Nanobody substitutions against chorismate mutase

The target is chorismate mutase, possibly a single domain of it: MTATKLPADCETKDDVRAEIDRIDHALIELFAERHAYVTRMAEIKTDPHEAYVPARIEAIVAKVRERALALDLDEDQAELLWRTLIDWNINYEKGIITARTRKK

The starting nanobody, numbered sequentially along its chain: EVQLVESGGGLVQPGGSLRLSCAASGGTLSSNVVGWFRQAPGKEREFVAAIRPSKGSTAYADSVKGRFTISADNSKNTAYLQMNSLKPEDTAVYYCAKTEWGSYSDWGQGTLVTVSS

Predicted starting complex, target first:
Amino acid sequence: MTATKLPADCETKDDVRAEIDRIDHALIELFAERHAYVTRMAEIKTDPHEAYVPARIEAIVAKVRERALALDLDEDQAELLWRTLIDWNINYEKGIITARTRKK
Amino acid sequence: EVQLVESGGGLVQPGGSLRLSCAASGGTLSSNVVGWFRQAPGKEREFVAAIRPSKGSTAYADSVKGRFTISADNSKNTAYLQMNSLKPEDTAVYYCAKTEWGSYSDWGQGTLVTVSS
């Protein structure tokens, strides 16, 4: 295994790119895991209206902003990313629920 | 190189209040994130609160939410931690720290807070 270079130890663009590529790979794995839980939530829900919960959205964003700030990640950037992700998840959940609940 | 000096610690009864200060020299606090951490005897250092002075954004550990308030005065290059409704479990040495490269790299010497009846 190649040793990880800390940001201060990167001397070339290629050094930085190698570490970013490693991190992006790990991030995609975590997003895939997160997606499986979103899918499971859509299986549990019975009404497409349940996919959109404004109070829950704001709670998630607040926690993400706090965690980002504590880690010196821009909290506005984190909010932008999570709102985009949440919006996509809501539409995805609605689609699954609607396809399943065809009779009332 | 930024130097951080904490002050304002002391002995206080449960339910009391204290205000800690973190004064910086040799650089500004407003460029990154300033945090307060605490370490009780025999325990690991734990996060308490953080502020990004340029934006005023704040974060708090669950154990202190509603009781502690972090703030900064950019003109005085100083961050503050207002601690209200103090409990014996808040007893610790309190450290301020400033981030660089996404981690807390500049630390103060600490100020002791003792909450005892």
């Amino acid at each position: 295994m190649t040793a990880t270079k800390l940001p201060a130890d990167c001397e070339t663009k290629d050094d930085v790119r190698a570490e970013i590529d490693r991190i992006d790979h790990a991030l995609i794995e975590l997003f895939a895991e997160r997606h499986a839980y979103v899918t499971r939530m859509a299986e549990i829900k019975t009404d497409p209206h349940e996919a959109y919960v404004p109070a829950r959205i704001e709670a998630i964003v607040a926690k993400v902003r706090e965690r980002a700030l504590a880690l010196d990640l821009d909290e506005d950037q984190a909010e932008l990313l999570w709102r985009t992700l949440i919006d996509w998840n809501i539409n995805y959940e609605k689609g699954i629920i609607t396809a399943r609940t065809r009779k009332k | 190189e930024v130097q951080l000096v904490e002050s304002g610690g002391g002995l206080v009864q449960p339910g009391g209040s204290l205000r800690l200060s973190c004064a910086a020299s040799g650089g500004t606090l407003s460029s990154n994130v300033v945090g307060w951490f605490r370490q009780a005897p025999g325990k690991e250092r734990e996060f308490v609160a953080a502020i990004r002075p340029s934006k005023g954004s704040t974060a708090y550990a669950d154990s202190v939410k509603g009781r502690f308030t972090i703030s900064a005065d950019n003109s005085k290059n100083t961050a503050y931690l207002q601690m209200n409704s103090l409990k014996p479990e808040d007893t610790a040495v309190y450290y301020c720290a400033k981030t660089e490269w996404g981690s807390y790299s500049d630390w103060g010497q600490g100020t002791l807070v003792t909450v005892s009846s």

All structures here are computer models, and every effect on binding is a prediction drawn from them, not a measurement.

The first variant combines A50D, R52K and G102M, and is expected to reduce affinity sharply relative to the starting nanobody, our initial reference. No reliable binding mode emerges. In the reference, R52 in CDR2 lies against target L69, forms salt bridges with target D72 and E75, and hydrogen-bonds to the backbone of target L73. Lysine keeps the charge but lacks the broad guanidinium group that can serve several partners at once. D50 would also put a charge beside the nonpolar target residues L69 and A70. Either could be costly, and neither can be separated from the CDR3 change at 102.

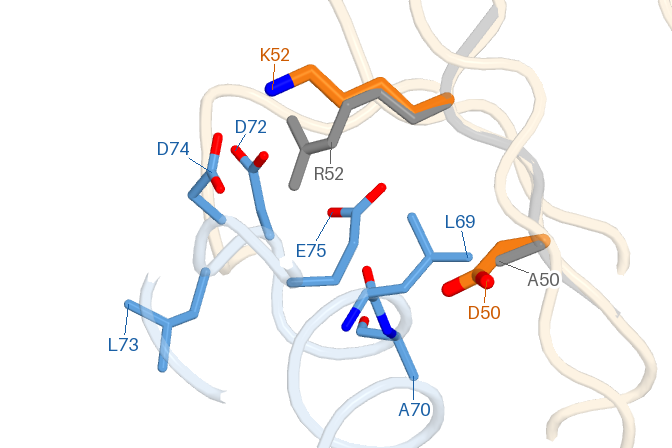
R52K and A50D laid onto the reference pose near target L69, A70 and D72 to E75, with old side chains gray, new ones orange and target residues blue. In every panel, a dashed line is a polar contact in that particular model; a bond that most other predictions lack is treated as absent in the text.

T99N, in CDR3, is predicted to be harmful. The reference threonine both rests against target D72 and hydrogen-bonds to it, whereas the variant cannot be placed on the target with confidence. Asparagine can also donate a hydrogen bond, so the threonine's shape and reach probably matter as well as its polarity.

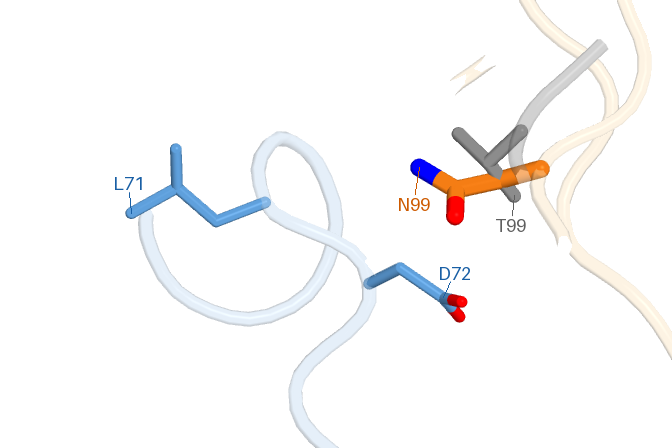
T99N beside target L71 and D72.

With V33I, K55R and S57T together, the modelled interface deteriorates severely. In the reference, V33 in CDR1 sits against target L69 and D72. In CDR2, K55 forms salt bridges with target D74 and D76, while S57 contacts target L69 and hydrogen-bonds to target E75. Each substitution is conservative but adds bulk, which may crowd a close fit. The variant has no dependable pose to show which is responsible.

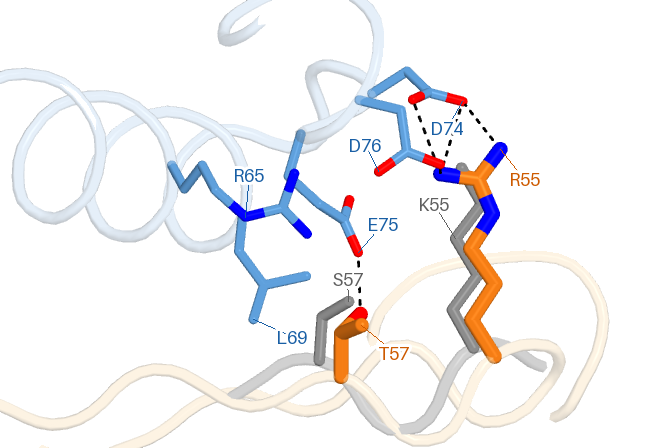
K55R and S57T with target R65, L69, D74, E75 and D76.

E100K is predicted to be harmless, though it brings no gain and is not adopted. Neither glutamate nor lysine at this CDR3 position makes a lasting contact with the target. A positive charge might seem suited to such an acidic site, but it apparently achieves little without a partner in reach.

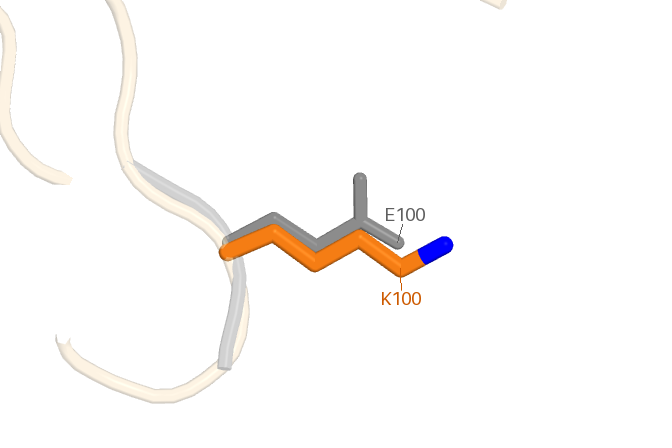
E100K, with no target residue near enough to be drawn.

T58D, in CDR2, is expected to reduce affinity. T58 only grazes target L69, and the variant's placement is too uncertain to give new contacts. Extra negative charge near an acidic surface, or a disturbed CDR2 conformation, might be the cause, but so marginal a contact does not explain the result.

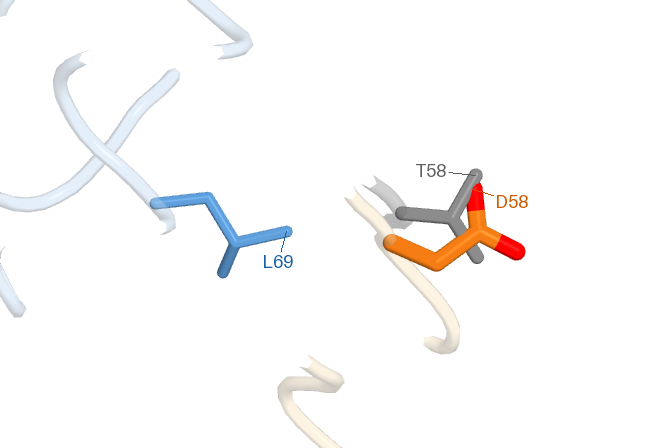
T58D near target L69.

A50V is expected to enhance affinity, and this variant becomes the reference. The alanine only just reaches target L69 and A70, while valine settles against both. In exchange, the nanobody's V33 and A59 lose contact with L69, and its F47 with A70. The branched nonpolar side chain seems to fill the space over this hydrophobic patch better than its neighbours could cover it from the edges.

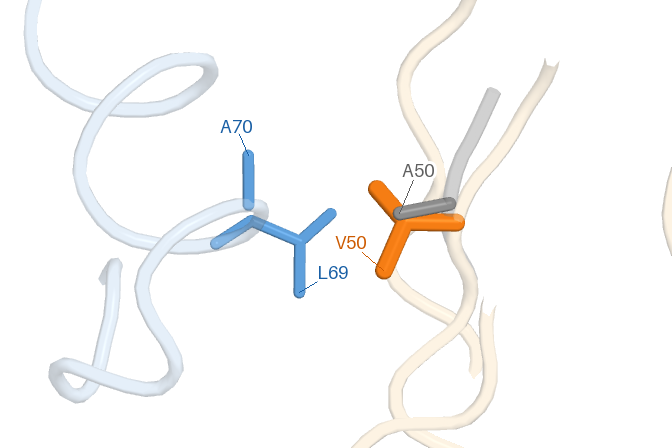
A50V next to target L69 and A70.

The combination of V50A, S57T and G102N is predicted to be harmful. Alanine again falls short of a close fit with target L69 and A70, and the nanobody's V33, F47 and A59 resume their earlier contacts. T57 keeps the hydrogen bond to target E75 but leaves L69. N102 adds a hydrogen bond to the backbone of target D72, while nanobody W101 loses touch with target A8. Undoing the valine is a likely contributor, although the other substitutions may share the cost.

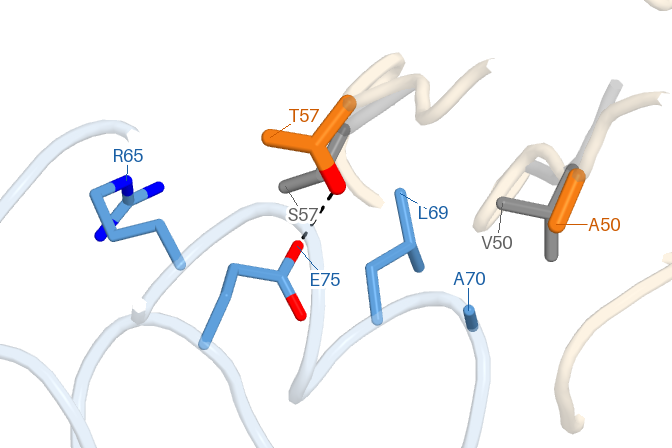
S57T and V50A with target R65, L69, A70 and E75.

V33W is expected to reduce affinity greatly. V33 rests against target D72 in the reference, and with tryptophan no credible complex is found. The indole ring is probably far too large for a position this close to the target loop that carries D72.

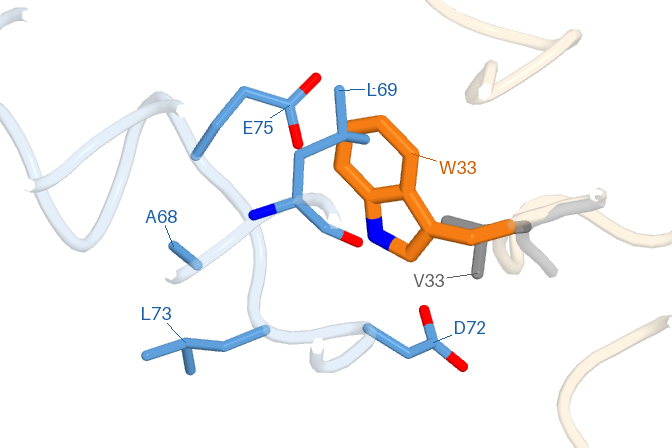
V33W laid onto the reference pose, near target A68, L69, D72, L73 and E75.

When T58V, G102R and Y104W are made together, the modelled interface deteriorates. Y104 in CDR3 hydrogen-bonds to the backbone of target A70, but tryptophan, which lacks the hydroxyl, only brushes that residue. R102 finds no stable partner despite the nearby target D72, and V58 stays as peripheral as the threonine. Elsewhere, nanobody V50 loses target A70 and framework K65 loses its salt bridge to target E66. Nanobody W101 trades target A8 for L6, and R52 gains packing with target E75. The missing polar contacts plausibly outweigh the gains, though no single substitution can be blamed.

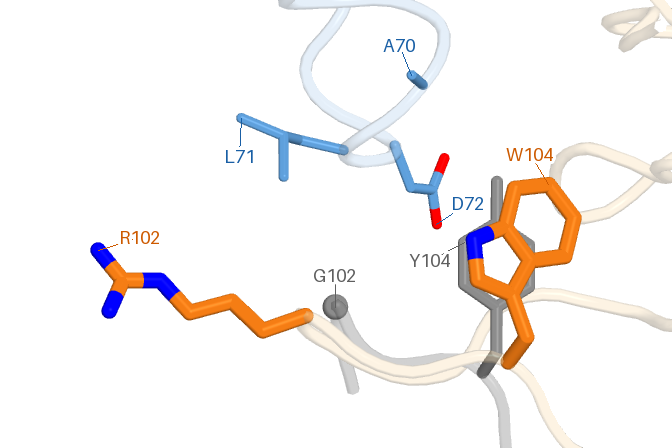
Y104W and G102R beside target A70, L71 and D72.

A variant carrying V50A, S54D and W101F is predicted to be harmful. F101 preserves the tryptophan's contacts with target P7 and A8, and position 54 in CDR2 stays clear of the target as either residue. The visible change is again the looser fit of A50 on target L69 and A70, with the nanobody's V33, F47 and A59 returning to that patch. This points toward the loss of valine, without clearing the other substitutions.

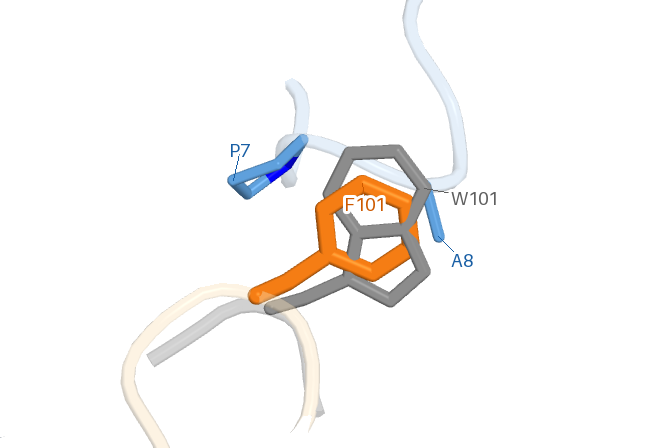
W101F against target P7 and A8.

N32G, S57H and G102S are together expected to enhance affinity, and all are carried into the new reference. Where G102 only skimmed target L71 and D72, serine hydrogen-bonds to the D72 backbone. H57 gives up the contact with target L69 but still lies against target E75 and hydrogen-bonds to it. Position 32 in CDR1 remains at the fringe of D72. The added backbone bond is an attractive explanation, but the gain belongs to the set as a whole.

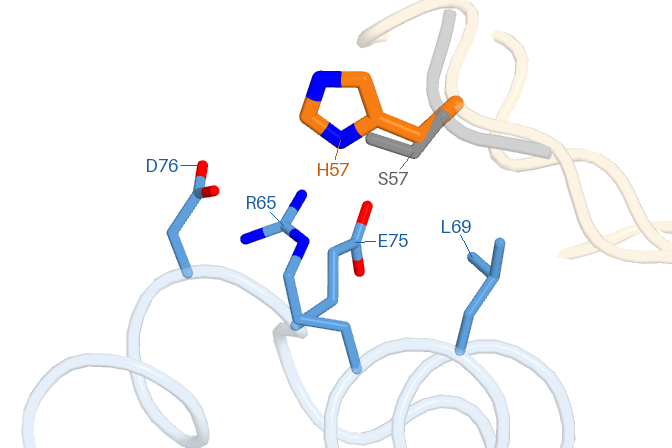
S57H among target R65, L69, E75 and D76.

W101V is expected to reduce affinity. The tryptophan covers P7 and A8, on a helix near the target's N-terminus, and valine makes no persistent contact with the target. It is hydrophobic too, but presumably too short to span the distance that an aromatic ring can.

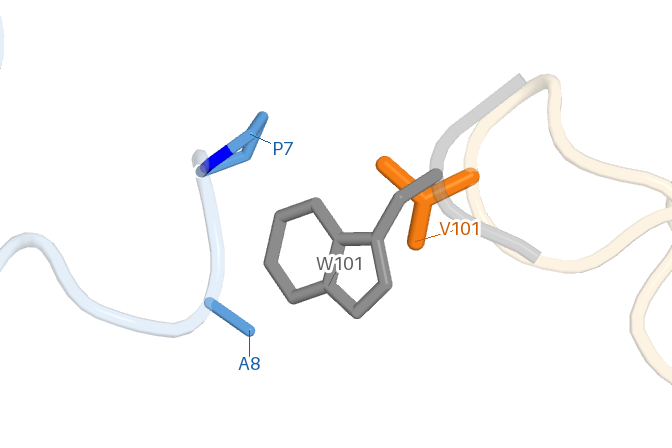
W101V near target P7 and A8.

With S31T, V50A and H57S, the modelled interface deteriorates. Position 31 in CDR1 is away from the target before and after, and S57 engages target E75 much as the histidine does. A50 once more has only a glancing contact with target L69 and A70. Every variant that restores this alanine falls behind its reference, consistent with A50V on its own, although a contribution from the histidine remains possible.

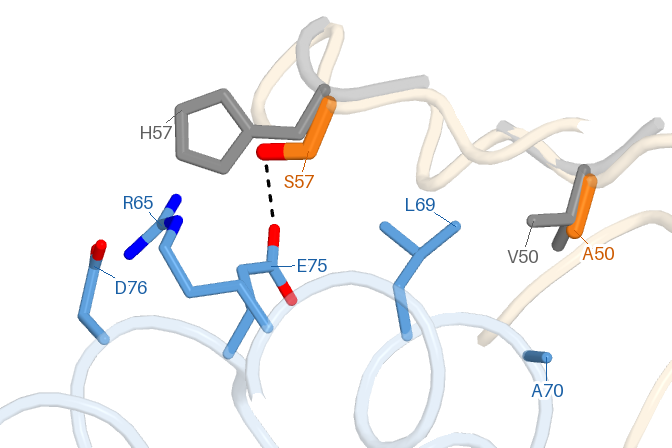
H57S and V50A with target R65, L69, A70, E75 and D76.

S102Y is predicted to be harmful. The serine's hydrogen bond to the backbone of target D72 disappears, and tyrosine makes only faint contact with target L71 and D72. Nanobody Y104 gains packing against target A70, evidently too little to compensate. A short side chain seems better able to bring a donor up to this stretch of backbone.

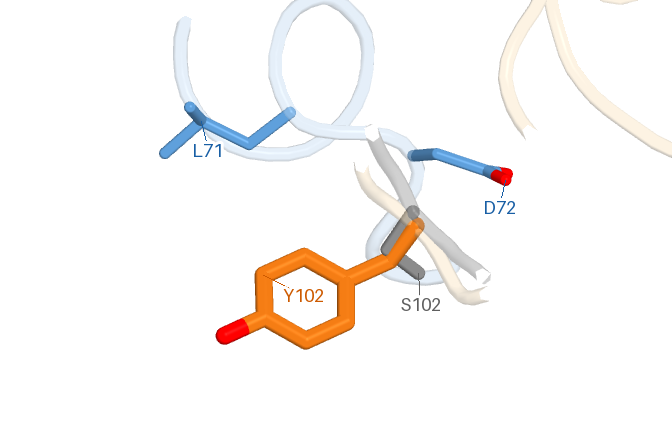
S102Y beside target L71 and D72.

The set L29I, S31T and W101Y is predicted to be helpful, and the variant takes over as the reference. Y101 covers target P7 and A8 just as tryptophan does, and nanobody S102 now nestles against target D72 in addition to its hydrogen bond. Positions 29 and 31 in CDR1 make no steady contact either way. A subtle adjustment of the loops is possible, but the contacts do not reveal which substitution brings the gain.

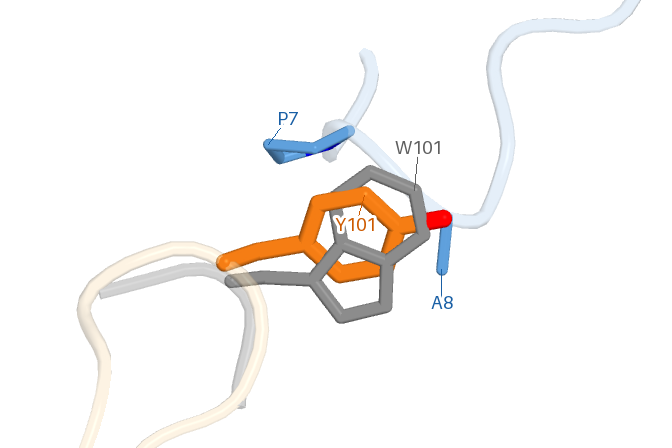
W101Y against target P7 and A8.

G32Y is expected to reduce affinity, so the reference is retained. Glycine lightly touches target D72, while tyrosine finds no consistent contact. In CDR3, S102 loses its packing on D72 but gains a hydrogen bond to the backbone of target L71, and Y104 gains packing with target A70. These shifts suggest that the ring nudges the neighbouring loop without adding anything itself.

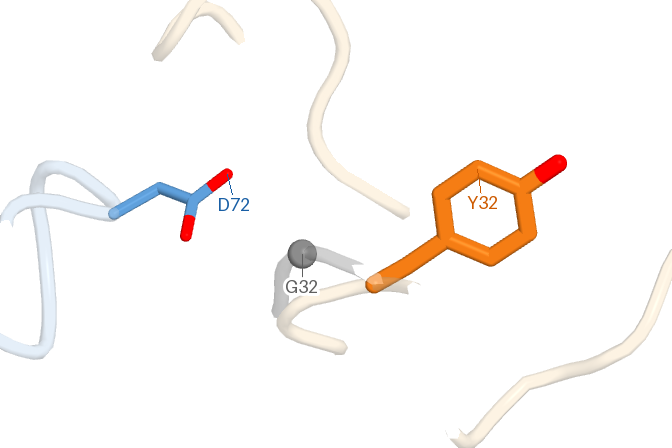
G32Y near target D72.

The best design overall carries L29I, S31T, N32G, A50V, S57H, W101Y and G102S. It is predicted to bind much better than the starting nanobody, with moderate confidence in the modelled interface.

Its sequence is: EVQLVESGGGLVQPGGSLRLSCAASGGTISTGVVGWFRQAPGKEREFVAVIRPSKGHTAYADSVKGRFTISADNSKNTAYLQMNSLKPEDTAVYYCAKTEYSSYSDWGQGTLVTVSS

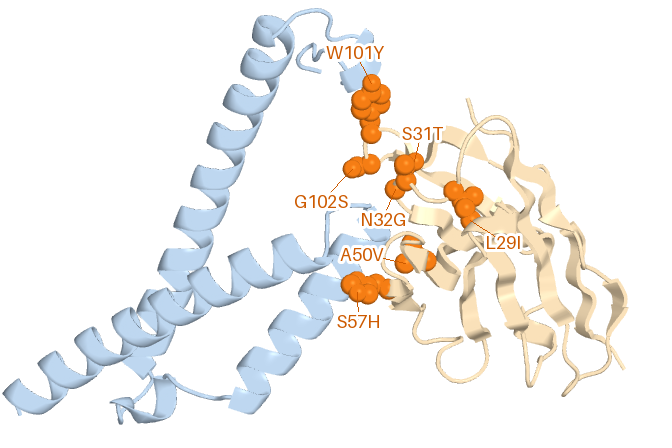
The final complex, with the target pale blue, the nanobody pale orange and the side chains that differ from the start shown as orange spheres.

Against this target, the predictions favor a binder that covers the helical L69 and A70 patch with nonpolar side chains and meets the adjoining acidic residues with positive charges and hydrogen-bond donors. On the nanobody, valine at 50 has the clearest support, with F47 alongside and Y104 bonding to the backbone of target A70. R52 links target D72 and E75, K55 pairs with target D74 and D76, H57 bonds to target E75, and K65 pairs with target E66, though none of these is tested alone. Around target D72, the models favor compact residues: valine at 33, threonine at 99, serine at 102 and glycine at 32. Position 101 appears to need an aromatic ring to reach target P7 and A8, and tyrosine serves in the best design.

The predictions argue against large rings at nanobody positions 32, 33 and 102, alanine at 50, valine at 101, asparagine at 99 and aspartate at 58. Positive charge out of reach of the target's acidic residues, as at 100, offers no expected benefit.